Student: The target is a BolA family transcriptional regulator from Robiginitomaculaceae, with this sequence: MGHIASLIKEKLEANFSPSHLEIIDQSHQHAHHAGAKAHAEQHGHAPGSGESHFHVIIVSEKFKGQGLLARHRAVMDVLADVMDGHVHALSLDAKAP

The starting minibinder is: QHPVHQMPEEVPSRAAADAYIAQLRRELLRILPPNFYFEIRRRRGRDRRGRPVWVVIVRIYRN

Predicted structure:
């Protein structure tokens, strides 16, 4: 787990006490769009920086009674300083149990 | 184009999905800064138990 993913995990655990949390770095999937045949660089020597695209699945009682945009804002308020500048995209599945 | 944010929501019926899209559109038009735009889609999906549901997906893009 990379440094940014670890910080995301720590902040989400501390603020939402989730019953389920997945943090998936999708940066390599987006870096290789043109080269569906770029297997050579996937072994870990990608010239682009990792940790630019994340998919997060989080389940927490704290989301009960909140609409989709409110849940997204609550997560982004917690993550704002971690994701400043380097993370380009977040796909967020935030739900109550 | 690649969204900067993507948010799925399961809903129990097509009618519920359509109503929710209308609500989300009104809210997004009110709160999104001018350098962002959005797309809301509806698709069939499955819940955590494998049962069919509708999924509303909000995607936010930067100009």
């Amino acid at each position: 787990m990379g440094h940014i993913a670890s910080l995301i995990k720590e902040k989400l655990e501390a603020n939402f006490s989730p019953s389920h949390l997945e943090i998936i770095d999708q940066s390599h999937q987006h870096a290789h769009h043109a080269g569906a045949k770029a297997h050579a660089e996937q072994h870990g020597h990608a010239p682009g920086s990792g940790e630019s695209h994340f998919h997060v699945i989080i389940v927490s009682e704290k989301f009960k009674g909140q609409g989709l945009l409110a849940r997204h804002r609550a997560v982004m308020d917690v993550l704002a300083d971690v994701m400043d500048g380097h993370v380009h995209a977040l796909s967020l599945d935030a739900k109550a149990p | 184009q690649h969204p900067v944010h993507q948010m799925p929501e399961e809903v129990p019926s097509r009618a519920a999905a359509d109503a929710y899209i209308a609500q989300l559109r009104r809210e997004l038009l009110r709160i999104l800064p001018p350098n962002f735009y959005f797309e809301i889609r509806r698709r069939r999906g499955r819940d955590r138990r494998g049962r069919p549901v509708w999924v509303v997906i909000v995607r936010i893009y930067r100009n």

Tutor: Every structure here, and every verdict on whether a change strengthens, weakens or preserves binding, is computed rather than measured.

Student: Leu24, in the binder's first helix, rests against the target's Leu68 and Leu69. Is the L24Y variant an upgrade or a downgrade?

Tutor: A large predicted downgrade, so the starting design remains our reference. The variant has no reliable placement on the target. Tyrosine is probably too bulky, or too polar at its tip, for this cluster of leucines.

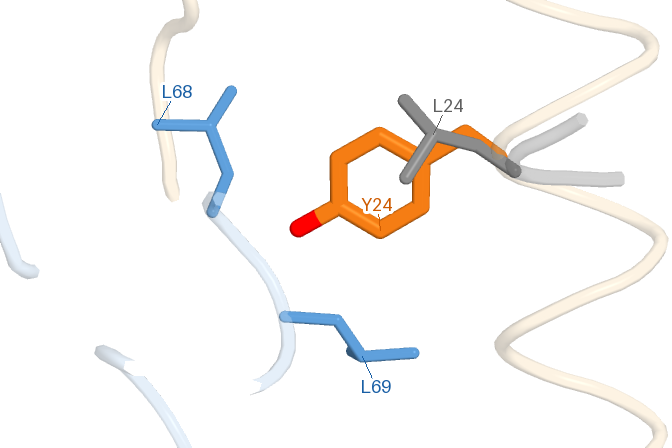
L24Y, with the old side chain in gray, the new one in orange, and the target's Leu68 and Leu69 in blue. Each close-up shows one of several predicted models, with close polar atoms joined by dashes; some don't hold up in repeat predictions, and the text doesn't count them.

Student: Ile40, on the binder's second strand, makes no lasting contact with the target. What does I40V do to affinity?

Tutor: It leaves predicted affinity about the same, and the change is not kept. Valine doesn't engage the target either, which may be why losing a little bulk here matters so little.

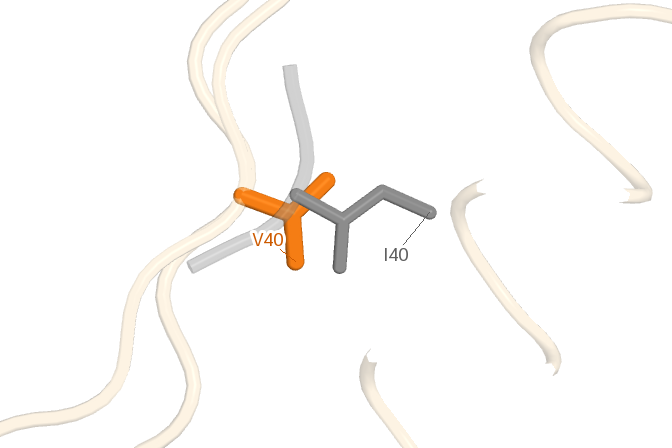
I40V, with no target residue near enough to draw.

Student: His5, on the binder's first strand, hydrogen-bonds to the target's His72 and lies against both that residue and Met76. What happens when the binder carries H5F?

Tutor: Predicted binding deteriorates sharply, and no dependable complex emerges. Phenylalanine keeps a flat ring but lacks histidine's nitrogens, so losing the hydrogen bond is a plausible cause.

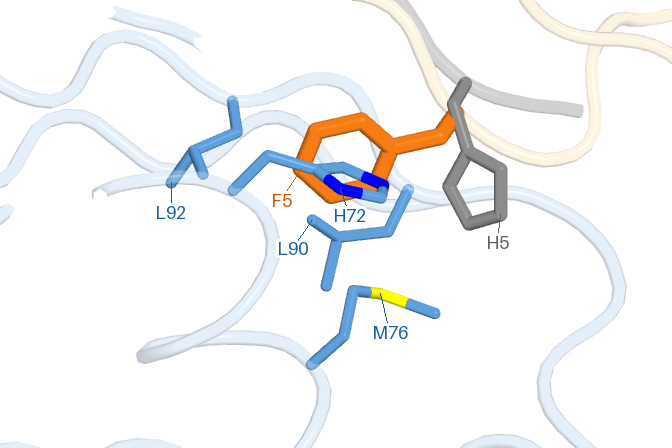
H5F beside the target's His72, Met76, Leu90 and Leu92.

Student: Suppose E9F and R48Q go in together. The binder's first-strand Glu9 touches the target's Leu68 and forms a salt bridge with its Arg71, while Arg48, in a binder loop, grazes the target's Val59. What happens to binding?

Tutor: It is predicted to decrease greatly, with no clear bound arrangement. Phenylalanine cannot supply a negative charge to pair with the target's Arg71. That may be the trouble, but the two changes aren't separated.

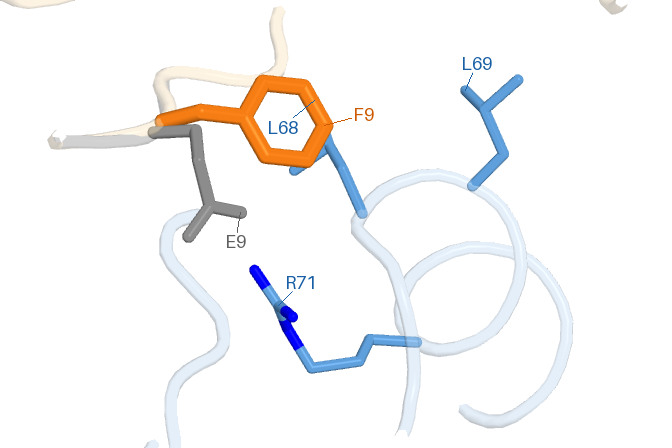
E9F, laid onto the reference's pose, with the target's Leu68, Leu69 and Arg71.

Student: His2, in a loop at the start of the binder, hydrogen-bonds to the target's His30 and nestles against its His30 and His53. Does H2R hurt or help?

Tutor: It hurts predicted binding badly, leaving the binder's position uncertain. Long, positively charged arginine may be a poor substitute for a compact ring among those histidines.

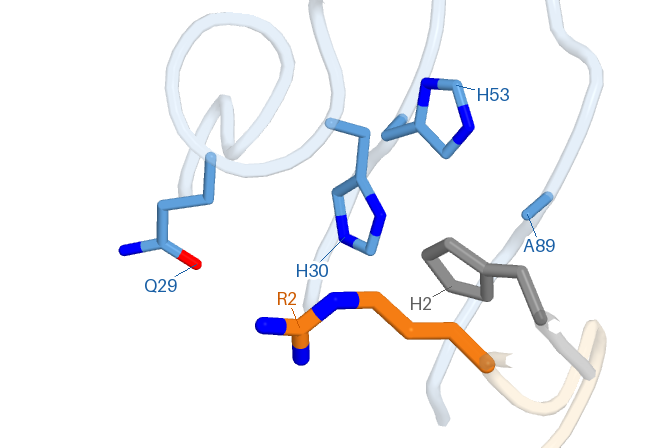
H2R with the target's Gln29, His30, His53 and Ala89.

Student: Good or bad for binding: H2N, replacing that same neighbor of the target's His30 and His53?

Tutor: Very bad, by prediction, and again without a trustworthy complex. Asparagine is compact and can form hydrogen bonds, so polarity alone seems insufficient. The shape of the ring may matter too.

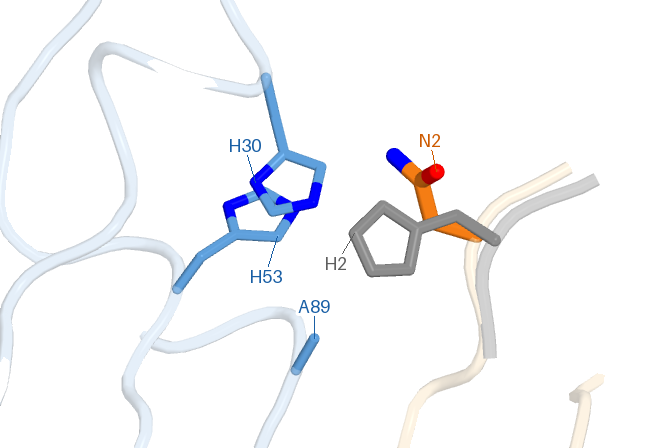
H2N, laid onto the reference's pose, with the target's His30, His53 and Ala89.

Student: Back to the binder's His5, which meets the target's His72 and Met76. Is H5S an upgrade or a downgrade?

Tutor: A steep predicted downgrade. Serine still hydrogen-bonds to the target's His72, but the close packing against His72 and Met76 disappears. The binder's His2 also loses its hydrogen bond to the target's His30. This suggests that position 5 must fill space as well as offer a polar partner.

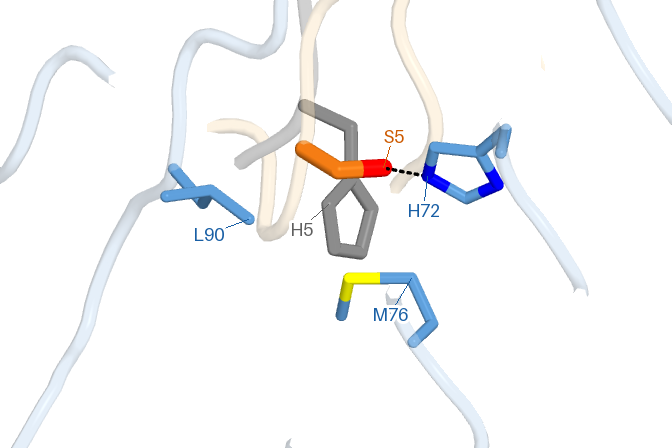
H5S with the target's His72, Met76 and Leu90.

Student: Pro8, on the binder's first strand, sits against the target's Asp93. What does P8D do to affinity?

Tutor: It greatly reduces predicted affinity, and the variant finds no convincing fit. A negative charge beside the target's Asp93 would probably be repelled, and proline's restraint on the backbone is lost as well.

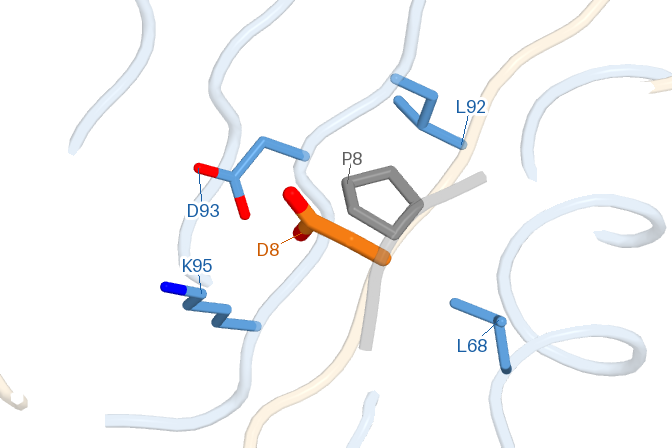
P8D with the target's Leu68, Leu92, Asp93 and Lys95.

Student: In the binder's first helix, Tyr20 hydrogen-bonds to the backbone of the target's Leu68, and Glu27 leans on the target's Leu69. What happens with Y20S plus E27L?

Tutor: Binding is expected to deteriorate severely, and the new contacts can't be read reliably. Serine may fall short of the target or leave a gap in the binder, while leucine removes a charge from the helix. Either change could be responsible.

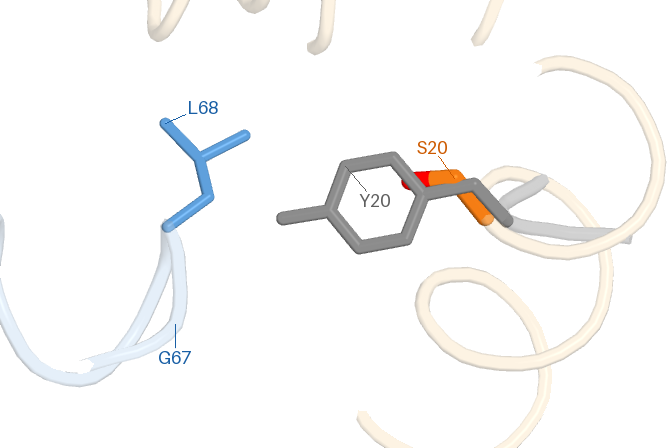
Y20S, laid onto the reference's pose, with the target's Gly67 and Leu68.

Student: Suppose the binder takes M7Y and V58W. Its first-strand Met7 fits against the target's Leu68, Leu69 and His72, and its third-strand Val58 just brushes that Leu68. What happens to binding?

Tutor: Predicted binding falls a long way, with no settled complex. Both changes bring larger, rigid rings toward the same patch, so crowding is a reasonable guess, though neither can be blamed alone.

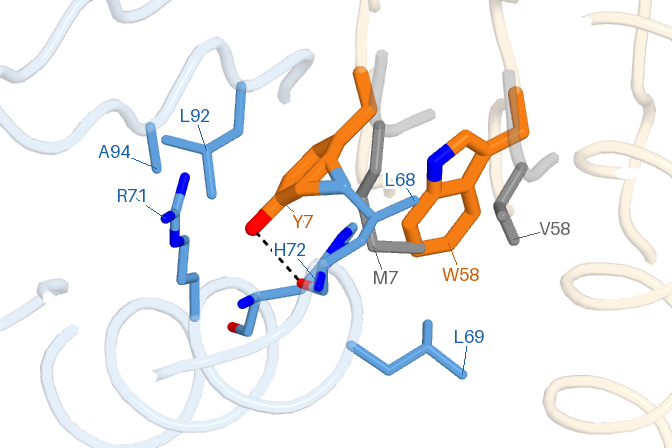
M7Y and V58W with the target's Leu68, Leu69, Arg71, His72, Leu92 and Ala94.

Student: Does H5F together with Y61F hurt or help? The binder's His5 contacts the target's His72 and Met76, whereas Tyr61, on the binder's third strand, has no regular partner on the target.

Tutor: The pair hurts predicted binding greatly and gives no credible placement. H5F does that by itself, so it is probably enough to explain the result. Y61F offers no rescue.

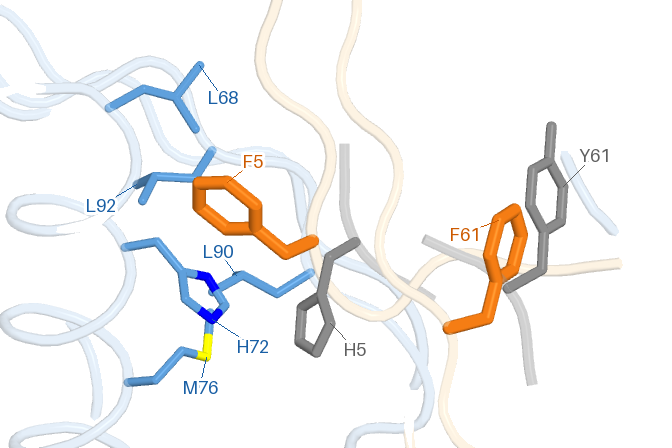
H5F and Y61F with the target's Leu68, His72, Met76, Leu90 and Leu92.

Student: Arg59, also on the binder's third strand, has no persistent contact with the target. Good or bad for binding: R59S?

Tutor: Good, according to the prediction, and this variant becomes the reference. Ser59 doesn't engage the target either, and the binder's Gln6 actually loses a hydrogen bond to the target's Ser91. The contacts don't explain the gain.

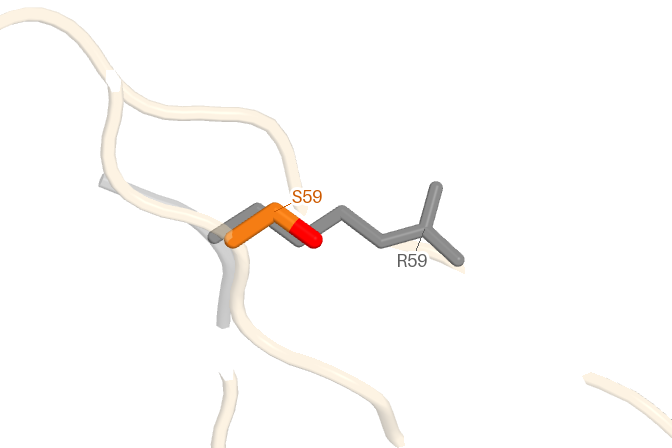
R59S, with no target residue close enough to show.

Student: The binder's Met7 lies against the target's Leu68, Leu69 and His72, and Leu28, in the binder's first helix, also meets that Leu69. Is M7L with L28D an upgrade or a downgrade?

Tutor: A major predicted downgrade from the new reference, with the bound position left unresolved. Aspartate would put a charge against a hydrophobic side chain, and branched leucine may fit less well than flexible methionine. Their effects can't be told apart.

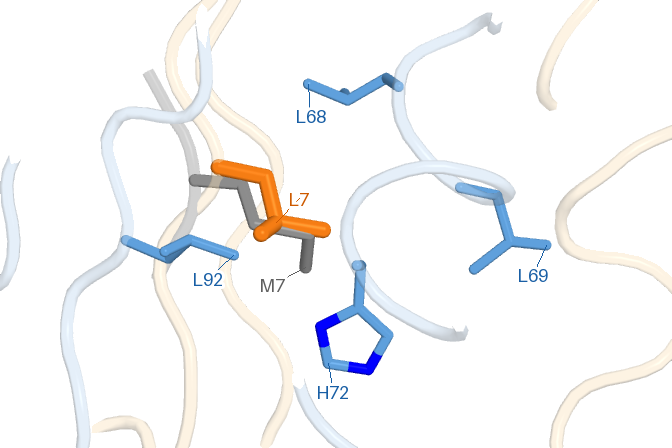
M7L with the target's Leu68, Leu69, His72 and Leu92.

Student: The binder's first-strand Gln6 makes backbone-to-backbone hydrogen bonds with the target's Leu90 and Leu92 and touches Ser91 between them. The binder's helical Leu29 has no stable target contact. What do Q6T and L29R do to affinity?

Tutor: They raise predicted affinity, and both join R59S in the reference. Thr6 keeps the same contacts, and Arg29 gains no lasting ones. Threonine generally favors strands, and arginine suits an exposed helix surface, so either might help. The contacts don't show which.

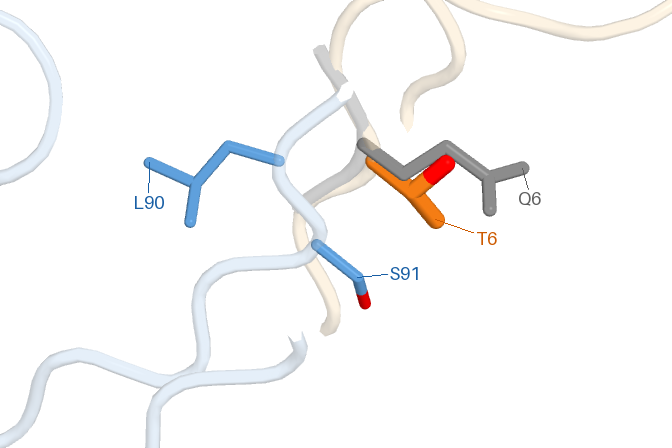
Q6T with the target's Leu90 and Ser91.

Student: Suppose E9M comes with I31M. The binder's Glu9 touches the target's Leu68 and pairs with its Arg71, while Ile31, in the binder's first helix, only skims the target's Leu69. What happens to binding?

Tutor: It is predicted to drop steeply, and no well-defined complex results. Both variants that replace Glu9 with a hydrophobic residue fare poorly, which points toward the salt bridge. Each carries a second change, though, so that remains an inference.

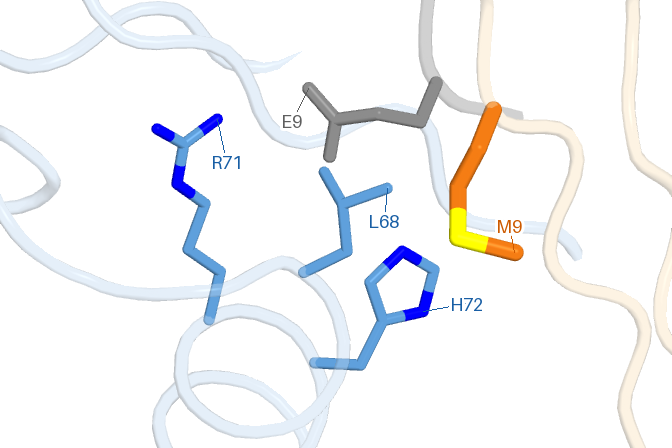
E9M with the target's Leu68, Arg71 and His72.

Student: In the current reference, the binder's His2 rests against the target's His33 and His53. Does H2P hurt or help?

Tutor: It hurts predicted binding severely. Pro2 keeps no consistent hold on the target. Taken with arginine and asparagine, this suggests that histidine's flat, polar ring suits the target's histidine cluster in a way those replacements don't.

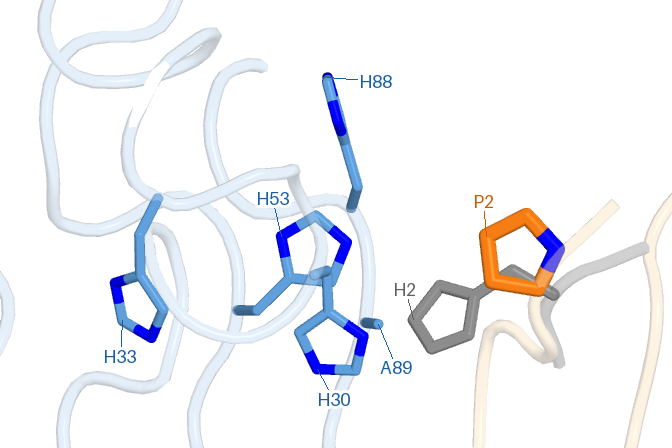
H2P with the target's His30, His33, His53, His88 and Ala89.

Student: The binder's His5 still hydrogen-bonds to the target's His72 and presses against it and Met76. Good or bad for binding: H5I?

Tutor: Very bad, in the prediction. Isoleucine loses those contacts and only just reaches the target's Leu90. A branched hydrocarbon apparently replaces neither the shape nor the polarity of histidine.

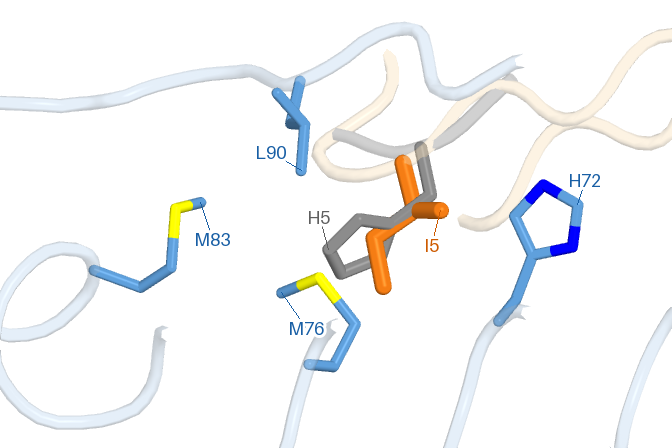
H5I with the target's His72, Met76, Met83 and Leu90.

Student: Is H5M plus E27Q an upgrade or a downgrade? It replaces that same partner of the target's His72 and Met76, along with the binder's Glu27, which lies on the target's Leu69.

Tutor: A large predicted downgrade. Met5 settles against the target's Met76 and Leu90 but loses His72. Gln27 keeps its contact with the target's Leu69, and the binder's Thr6 gains a hydrogen bond to the target's Ser91. Given the other position 5 variants, H5M is the likelier cause, although it isn't isolated here.

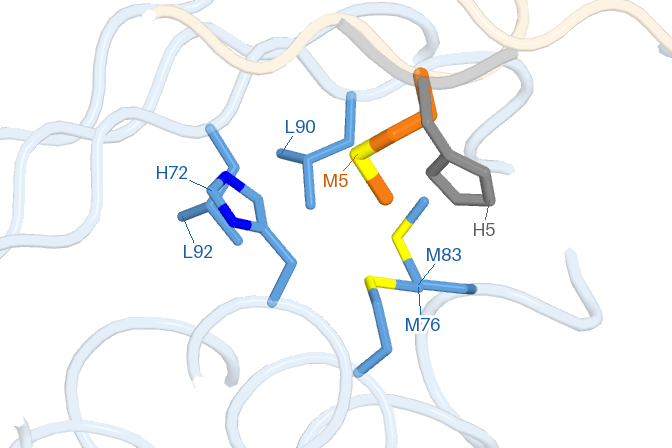
H5M with the target's His72, Met76, Met83, Leu90 and Leu92.

Student: In this reference, the binder's helical Tyr20 makes only glancing contact with the target's Leu68. What does Y20L do to affinity?

Tutor: It raises predicted affinity, and the change is kept. Leu20 has no sustained target contact, so the interface offers no direct explanation. Tyrosine's original hydrogen bond is already absent from the reference, so there may be little to lose, and leucine may suit the helix better.

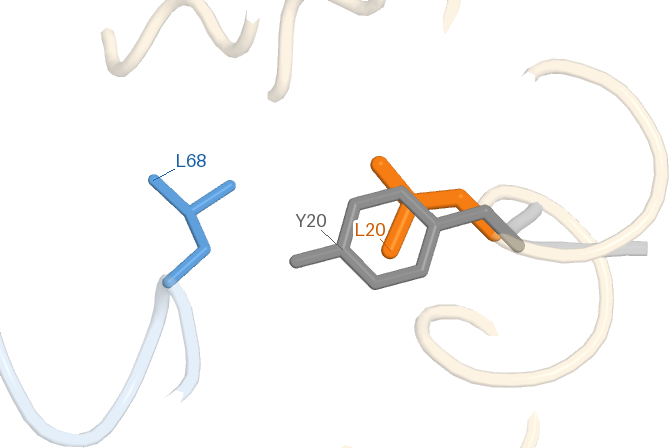
Y20L with the target's Leu68.

Student: Which design comes out best overall?

Tutor: The one carrying Q6T, Y20L, L29R and R59S. It is predicted to bind far better than the starting design, and its interface is modelled with confidence. Its sequence is: QHPVHTMPEEVPSRAAADALIAQLRRELRRILPPNFYFEIRRRRGRDRRGRPVWVVIVSIYRN

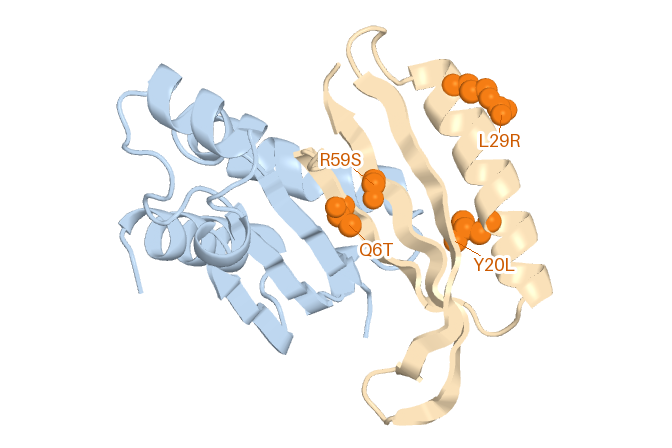
The whole final complex, with the target in pale blue, the binder in pale orange and the side chains that differ from the start as orange spheres.

Student: So what does this target want from a binder?

Tutor: The predictions favor a strand that pairs with the target's own. The binder's Val4 bonds backbone to backbone with the target's Leu90, and the binder's Thr6 does so with the target's Leu90 and Leu92. At binder position 5 they favor histidine, which both hydrogen-bonds to the target's His72 and fills the space beside its Met76. Histidine is also preferred at position 2, which ends up against the target's His33.

Around the target's Leu68 and Leu69, they favor moderately sized hydrophobic side chains, namely the binder's Met7, Leu24 and Leu28, with its Glu27 alongside. Further along the binder's strand, Pro8 meets the target's Asp93, and the acidic Glu9 and Glu10 form salt bridges with the target's Arg71 and Lys95, respectively.

On the binder, they argue against replacing His2 or His5, putting tyrosine at position 24 or putting aspartate at position 8. Removing the charge at 9, reshaping 7 or adding a charge at 28 also looks risky, though that evidence comes from paired changes. The predicted gains come from keeping the central contacts and the backbone pairing while changing side chains that have little direct hold on the target.